Biochemist: The target is a tail assembly chaperone from metagenomes, possibly a single domain of it: MRKIKIEKWKSKVPKYDEGKIVGTEDKDEDLLIAFNVLIANKKPEEMPRGLDKFRTFGRLSKAFEKADETGFLELEEADYKFLKDSIEKDVPASWGMNANIMKAMEEFLDAKAEE

The starting design is a 94-residue minibinder: SRYALDARELVALLRENGVDLPFRREEIGREAGDRQAEVYGSIFSAIIALAQDAEDRADFVEFISEESGRPLTPEERRIALDILEHPERYLSRQ

Modelled complex:
């Protein structure tokens, strides 16, 4: 079991009015949103197989919901490994310029087992 | 090429045909500014999109039963499998 603190940060995103960019606005982001992007980027061969694929994503959904309540993402070792592999294989190159995402991923990778 | 059924379409079809689900349709697959879509959208879409052959479809139906906390009836199971295999039969209703 691993426990990761989830901290929010602000990002600047385009502000739209009638389909046109009219400026920027602040948007709350965190590691959970980042993982959503990583999962969308996974190759088919990187996905869990059989019934285990549905159970894995079911457990992730529940862990993310609890993290929204508690501020901590609690993961079984198999699920931690799945997300760690996603960080190692699927991170977009543009994320290297985002200090908040990089810090959050480093803290995830440094999480200790048994807590 | 095979039809890719998204989570919103699947939830709507299952509910319209008498299969109730343990998650809220309108929060999954929503766009821009919706935290539920931005955090859970890919997780739930991955659950649905991986139901691509008969074994995967059966496993998905078993997963729905587990999440609902009860066995699906034979009719619910038949309908869910039919929707997953032949969504075009149900989407022609506009």

What does the site look like?

Structural biologist: It is mostly helical, with hydrophobic target residues such as Ile39, Phe54 and Phe57 among polar and charged ones such as Asn36, Lys53, Ser61 and Glu65. All structures and binding effects here are model predictions, so experiments might show something different. Each variant is built on the best design so far, the parent sequence.

Biochemist: True or false: I47G/F60V, in binder helices 2 and 3 respectively, would cost some binding.

Structural biologist: The starting design has no reliable placement on the target, so its contacts are unknown. But true, binding is predicted to drop. The variant cannot be placed either. Both side chains shrink, and glycine may also destabilize the helix.

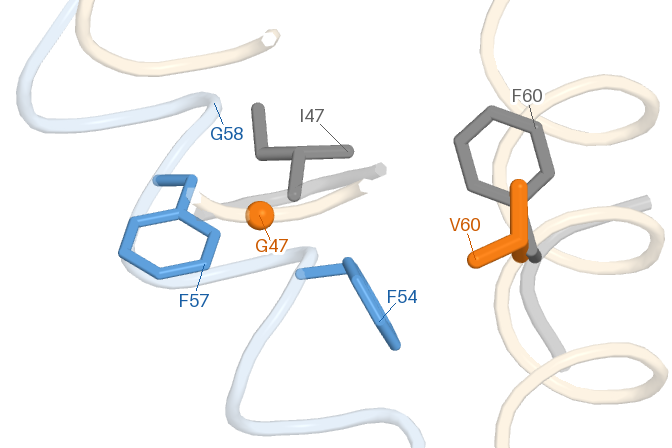
I47G/F60V with target Phe54 and Phe57; old side chains are gray, new ones orange and target residues blue. Here and below, any dashes link polar atoms that lie close in one sampled model; the text follows the consensus of the predictions, so the two can differ.

Biochemist: Can you tell me whether F60L/F63G, both in helix 3, damages the interface?

Structural biologist: Yes, predicted binding suffers. The pose remains uncertain, though losing two aromatic rings plausibly removes useful packing surface.

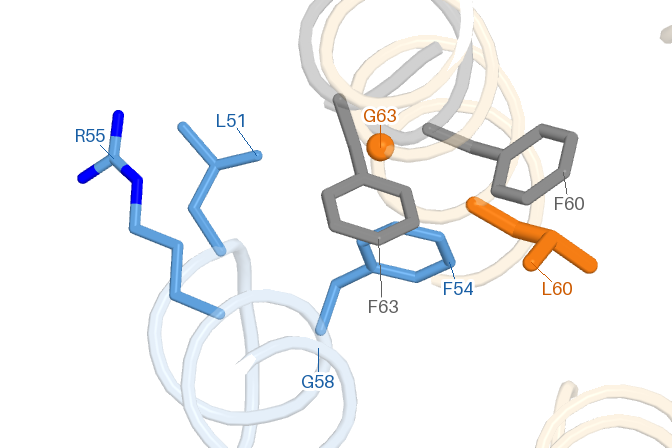
F60L/F63G with target Leu51, Phe54, Arg55 and Gly58.

Biochemist: Describe how R35F/F63H, in helices 2 and 3, binds compared with the parent sequence.

Structural biologist: It is predicted to bind more weakly. One mutation removes a charge and the other makes a ring more polar, but there are no dependable contacts to explain the result.

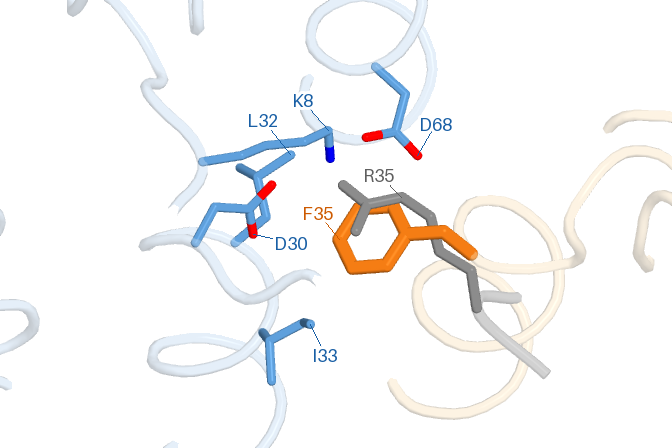
R35F with target Asp30, Leu32 and Asp68.

Biochemist: Should I prioritize I47L/F63V when choosing binders to make?

Structural biologist: No, computed binding falls, again without a clear pose. Every replacement of binder Phe63 so far accompanies a loss, hinting that its ring matters, although each comes with another mutation.

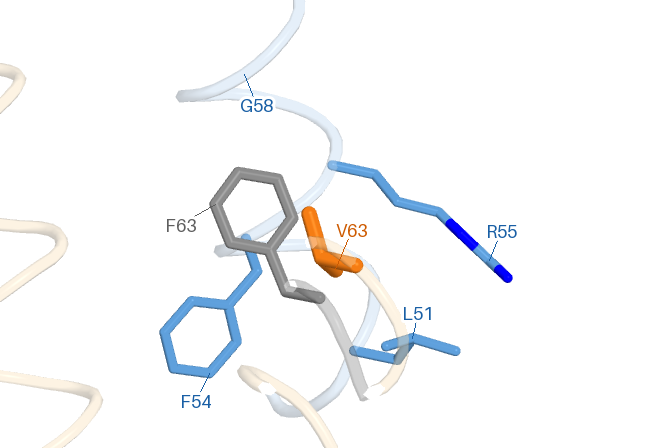
F63V with target Phe54, Arg55 and Gly58.

Biochemist: Is S42A/F60H, in helices 2 and 3, an improvement?

Structural biologist: No, it is a predicted step backward. With the placement unresolved, either the lost hydroxyl or the more polar ring could be responsible.

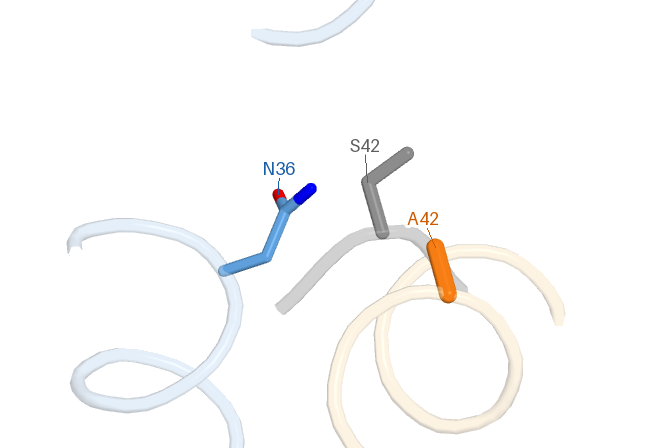
S42A with target Asn36, the old binder laid onto the new pose.

Biochemist: Is binding enhanced by I47W/L50F, both in helix 2?

Structural biologist: No, it is essentially unaltered in the model. The larger aromatic side chains yield no convincing pose, and the starting design remains the parent sequence.

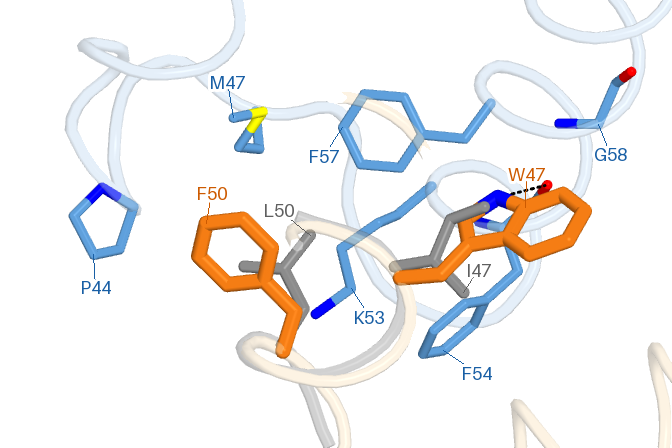
I47W/L50F with target Met47, Lys53, Phe54 and Phe57.

Biochemist: True or false: F44W, in helix 2, would cost some binding.

Structural biologist: Binder Phe44 has no assignable contacts to begin with. False, it gains predicted binding, and F44W is carried forward. The binder now adopts a defined pose, with Trp44 lying against target Ser61 and hydrogen bonding to it. The indole offers an NH donor that phenylalanine lacks, which may help settle the helix.

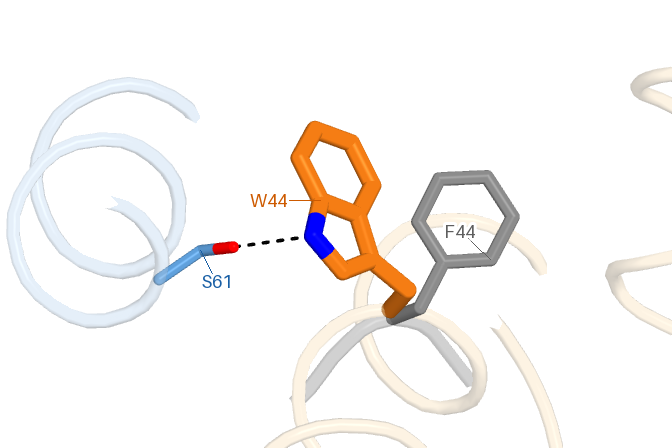
F44W with target Ser61.

Biochemist: Binder Ala51, in a loop, touches target Phe54. Does A51S damage the interface?

Structural biologist: Yes, binding is expected to suffer, and the pose becomes uncertain again. A hydroxyl is probably harder to bury against that aromatic ring than alanine's methyl group.

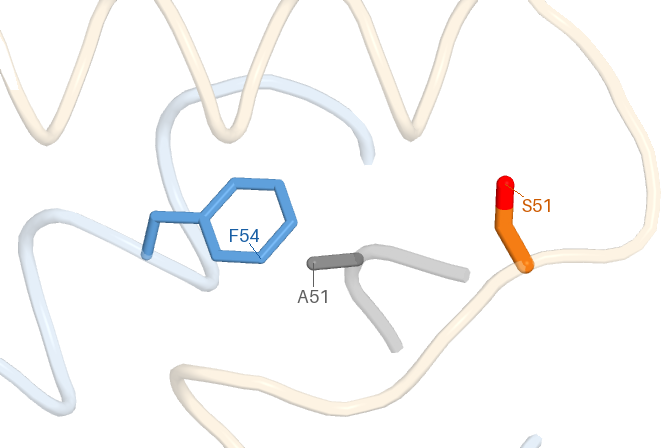
A51S with target Phe54, the variant laid onto the earlier design's pose.

Biochemist: In helix 3, binder Asp56 forms a salt bridge with target Lys53, and both it and binder Phe60 contact target Phe54. How does D56I/F60L compare with the parent sequence?

Structural biologist: It is predicted to bind far more weakly, with no trustworthy pose. Isoleucine cannot keep the salt bridge, and leucine gives up aromatic packing. Either loss, or both, could account for the drop.

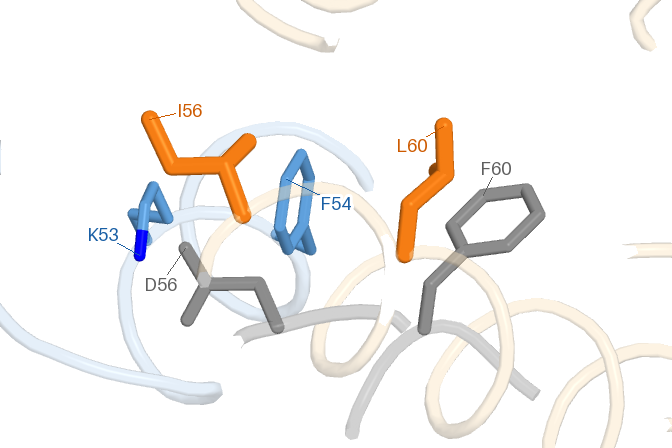
D56I/F60L with target Lys53 and Phe54.

Biochemist: Binder Glu27, in a loop, has no stable target contact, while binder Ile47 rests on target Phe54 and Phe57. Should I prioritize E27R/I47M?

Structural biologist: Yes, predicted binding rises, and both mutations join the parent sequence. Arg27 forms a salt bridge with target Glu65, and the binder's new Met47 keeps both phenylalanine contacts. Elsewhere, binder Gln36 gains a hydrogen bond to target Asp68, and binder Leu50 reaches the target's own Met47. Binder Val39 leaves target Leu32, however, and binder Ser42 loses its hydrogen bonds to target Asn36. The charge reversal plausibly suits this acidic patch, but flexible methionine may also fit the rings better.

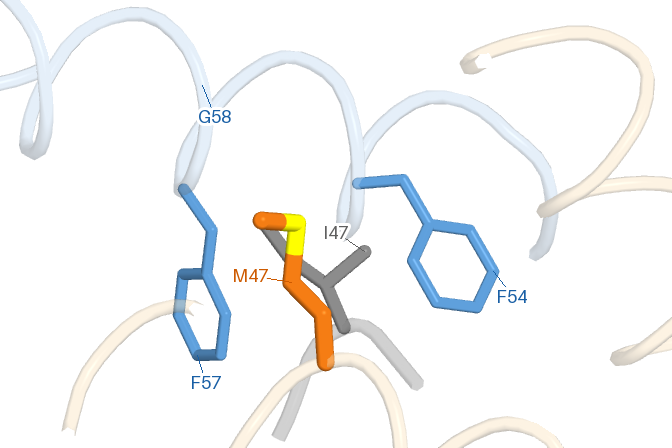
I47M with target Phe54, Phe57 and Gly58.

Biochemist: Binder Phe23, in a loop, only grazes target Glu65, and Ala46 in binder helix 2 contacts target Phe57. Is F23I/A46R an improvement?

Structural biologist: Yes, a predicted improvement, and both are kept. Ile23 makes no lasting contact, while Arg46 lies against target Ile39 as well as Phe57. Binder Val39 also regains target Leu32. Arginine's long side chain probably covers surface that alanine cannot reach, though its effect is not isolated from that of F23I.

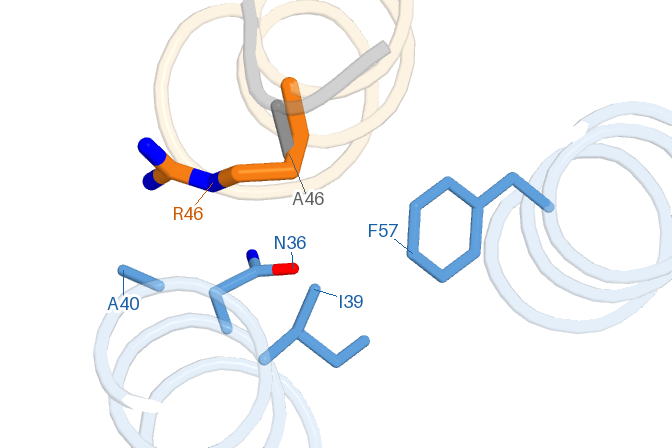
A46R with target Asn36, Ile39, Ala40 and Phe57.

Biochemist: With binder Arg46 on target Ile39 and Phe57, and binder Phe60 on target Phe54, is binding enhanced by R46Q/F60Y?

Structural biologist: No, modelled binding is diminished. Gln46 keeps both partners, adds target Met47 and hydrogen bonds to the backbone of target Ile39, while Tyr60 stays on target Phe54. At target Glu65, binder Arg24 gains a salt bridge as binder Arg27 loses packing, and binder Ser42 hydrogen bonds to target Asn36. These mostly added contacts do not explain the decline. Removing a charge or burying tyrosine's hydroxyl might.

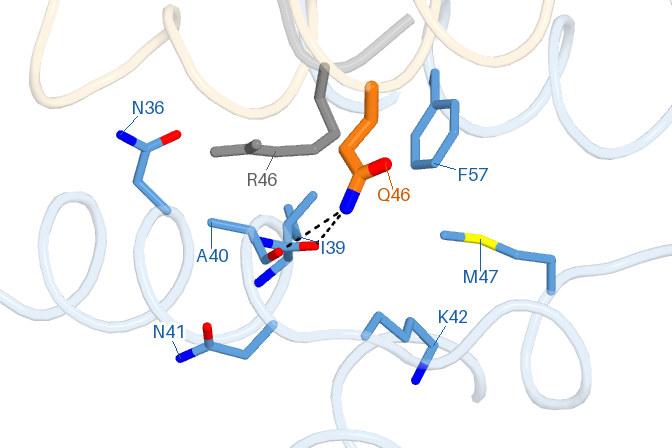
R46Q with target Ile39, Met47 and Phe57.

Biochemist: Binder Leu50 sits among target Met47, Lys53, Phe54 and Phe57. True or false: L50M would cost some binding.

Structural biologist: False, predicted binding is retained at about the same level, so the parent sequence keeps leucine. Met50 loses target Met47 but holds the others, and binder Asp56 picks up packing against target Phe54. A similarly sized hydrophobic side chain seems to do much the same job.

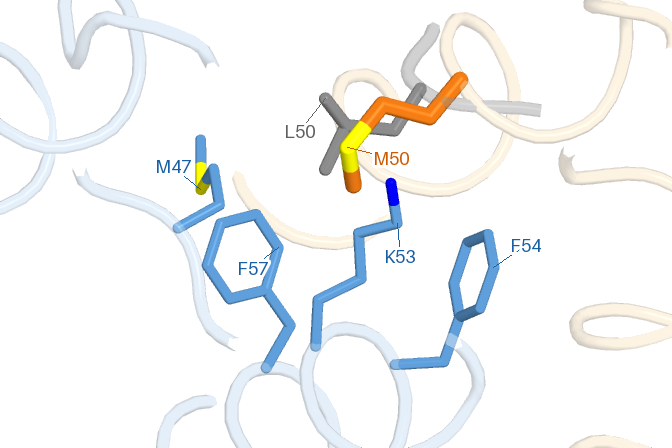
L50M with target Met47, Lys53, Phe54 and Phe57.

Biochemist: Binder Tyr40, in helix 2, leans on target Glu65, while binder Ser68, in helix 3, has no consistent target partner. Can you tell me whether Y40R/S68A damages the interface?

Structural biologist: No, it is predicted to benefit binding, and both mutations are carried forward. Arg40 keeps the packing against target Glu65 and adds a salt bridge, while Ala68 still has no steady partner. Binder Arg27 loses its packing there but retains its salt bridge, and binder Glu38 loses a backbone hydrogen bond to target Asn36. The new charge pair is the likelier cause, although alanine could help by stabilizing its helix.

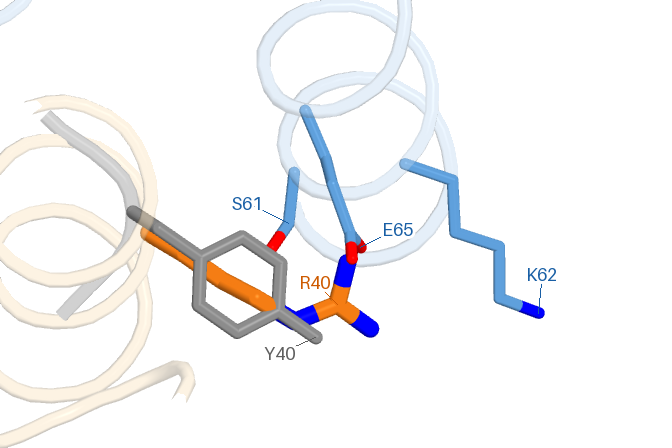
Y40R with target Ser61, Lys62 and Glu65.

Biochemist: Binder Arg27 pairs with target Glu65, and binder Leu50 still contacts target Met47, Lys53, Phe54 and Phe57. Describe how R27K/L50R binds compared with the parent sequence.

Structural biologist: Far more weakly, by prediction, and the binder can no longer be placed reliably. Lysine preserves the charge at position 27, so suspicion falls on Arg50, which would push a positive charge into a largely hydrophobic patch beside target Lys53. That fits the tolerance for methionine, but R27K may contribute too.

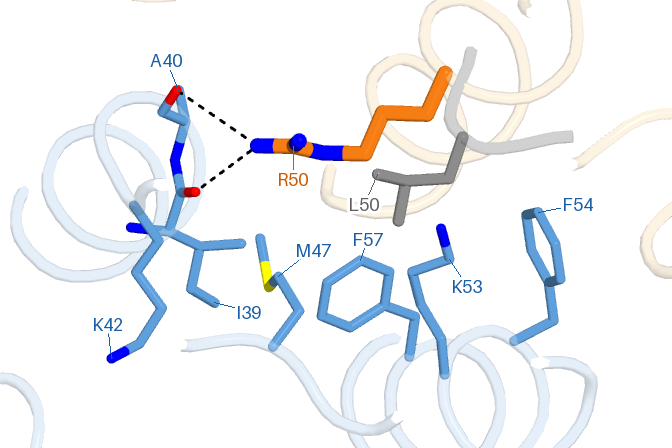
L50R with target Met47, Lys53, Phe54 and Phe57.

Biochemist: Binder Ser42, in helix 2, touches target Asn36. Should I prioritize S42H?

Structural biologist: No, deprioritize it, as predicted binding falls. His42 still touches target Asn36, but binder Arg46 loses the hydrogen bond to the target Ile39 backbone and the contact with target Ala40 that it has in the parent sequence. The bulkier ring, one helical turn away, probably disturbs that arginine.

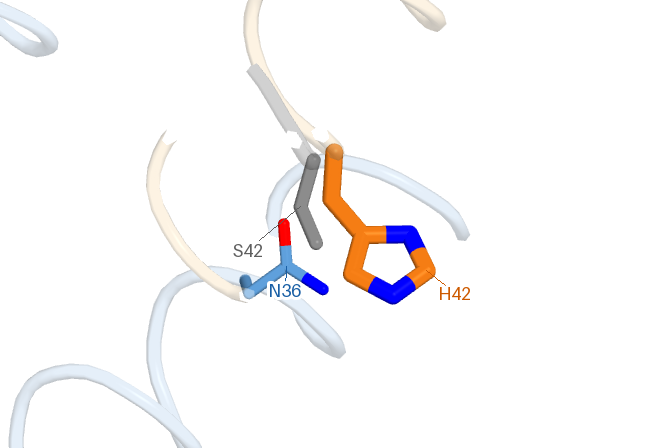
S42H with target Asn36.

Biochemist: Which design comes out best overall?

Structural biologist: The one carrying F23I/E27R/Y40R/F44W/A46R/I47M/S68A. It has a confidently modelled interface and is predicted to bind far better than the start. Its sequence is: SRYALDARELVALLRENGVDLPIRRERIGREAGDRQAEVRGSIWSRMIALAQDAEDRADFVEFISEEAGRPLTPEERRIALDILEHPERYLSRQ

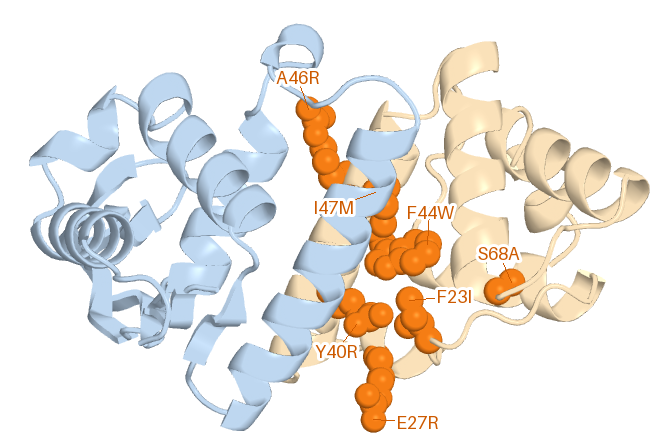
The whole final complex, with the target pale blue, the binder pale orange and side chains that differ from the start as orange spheres.

Biochemist: So what does this target want from a binder?

Structural biologist: The predictions favor a hydrophobic center bordered by complementary charges. In the center, binder Ile43, Met47 and Leu50 from helix 2, with Phe60 and Phe63 from helix 3, cover the patch around target Phe54 and Phe57. Leucine and methionine serve about equally at position 50. Tryptophan is favored at 44, where it first brings a defined pose, although its bond to target Ser61 is not among the final contacts.

Around that center, binder Arg27 and Arg40 pair with target Glu65, and binder Arg35 with target Asp30 and Asp68. Binder Asp56, Glu66 and Glu67 meet target Lys53, Arg55 and Lys62, respectively. Binder Arg46 combines packing with hydrogen bonds to the target backbone at Ile39 and Lys42.

The predictions argue against a polar serine at binder position 51 and a bulky histidine at 42. With less certainty, because those mutations come in pairs, they also disfavor putting a positive charge at 50, removing the charges at 35, 46 or 56, and replacing the phenylalanines at 60 or 63.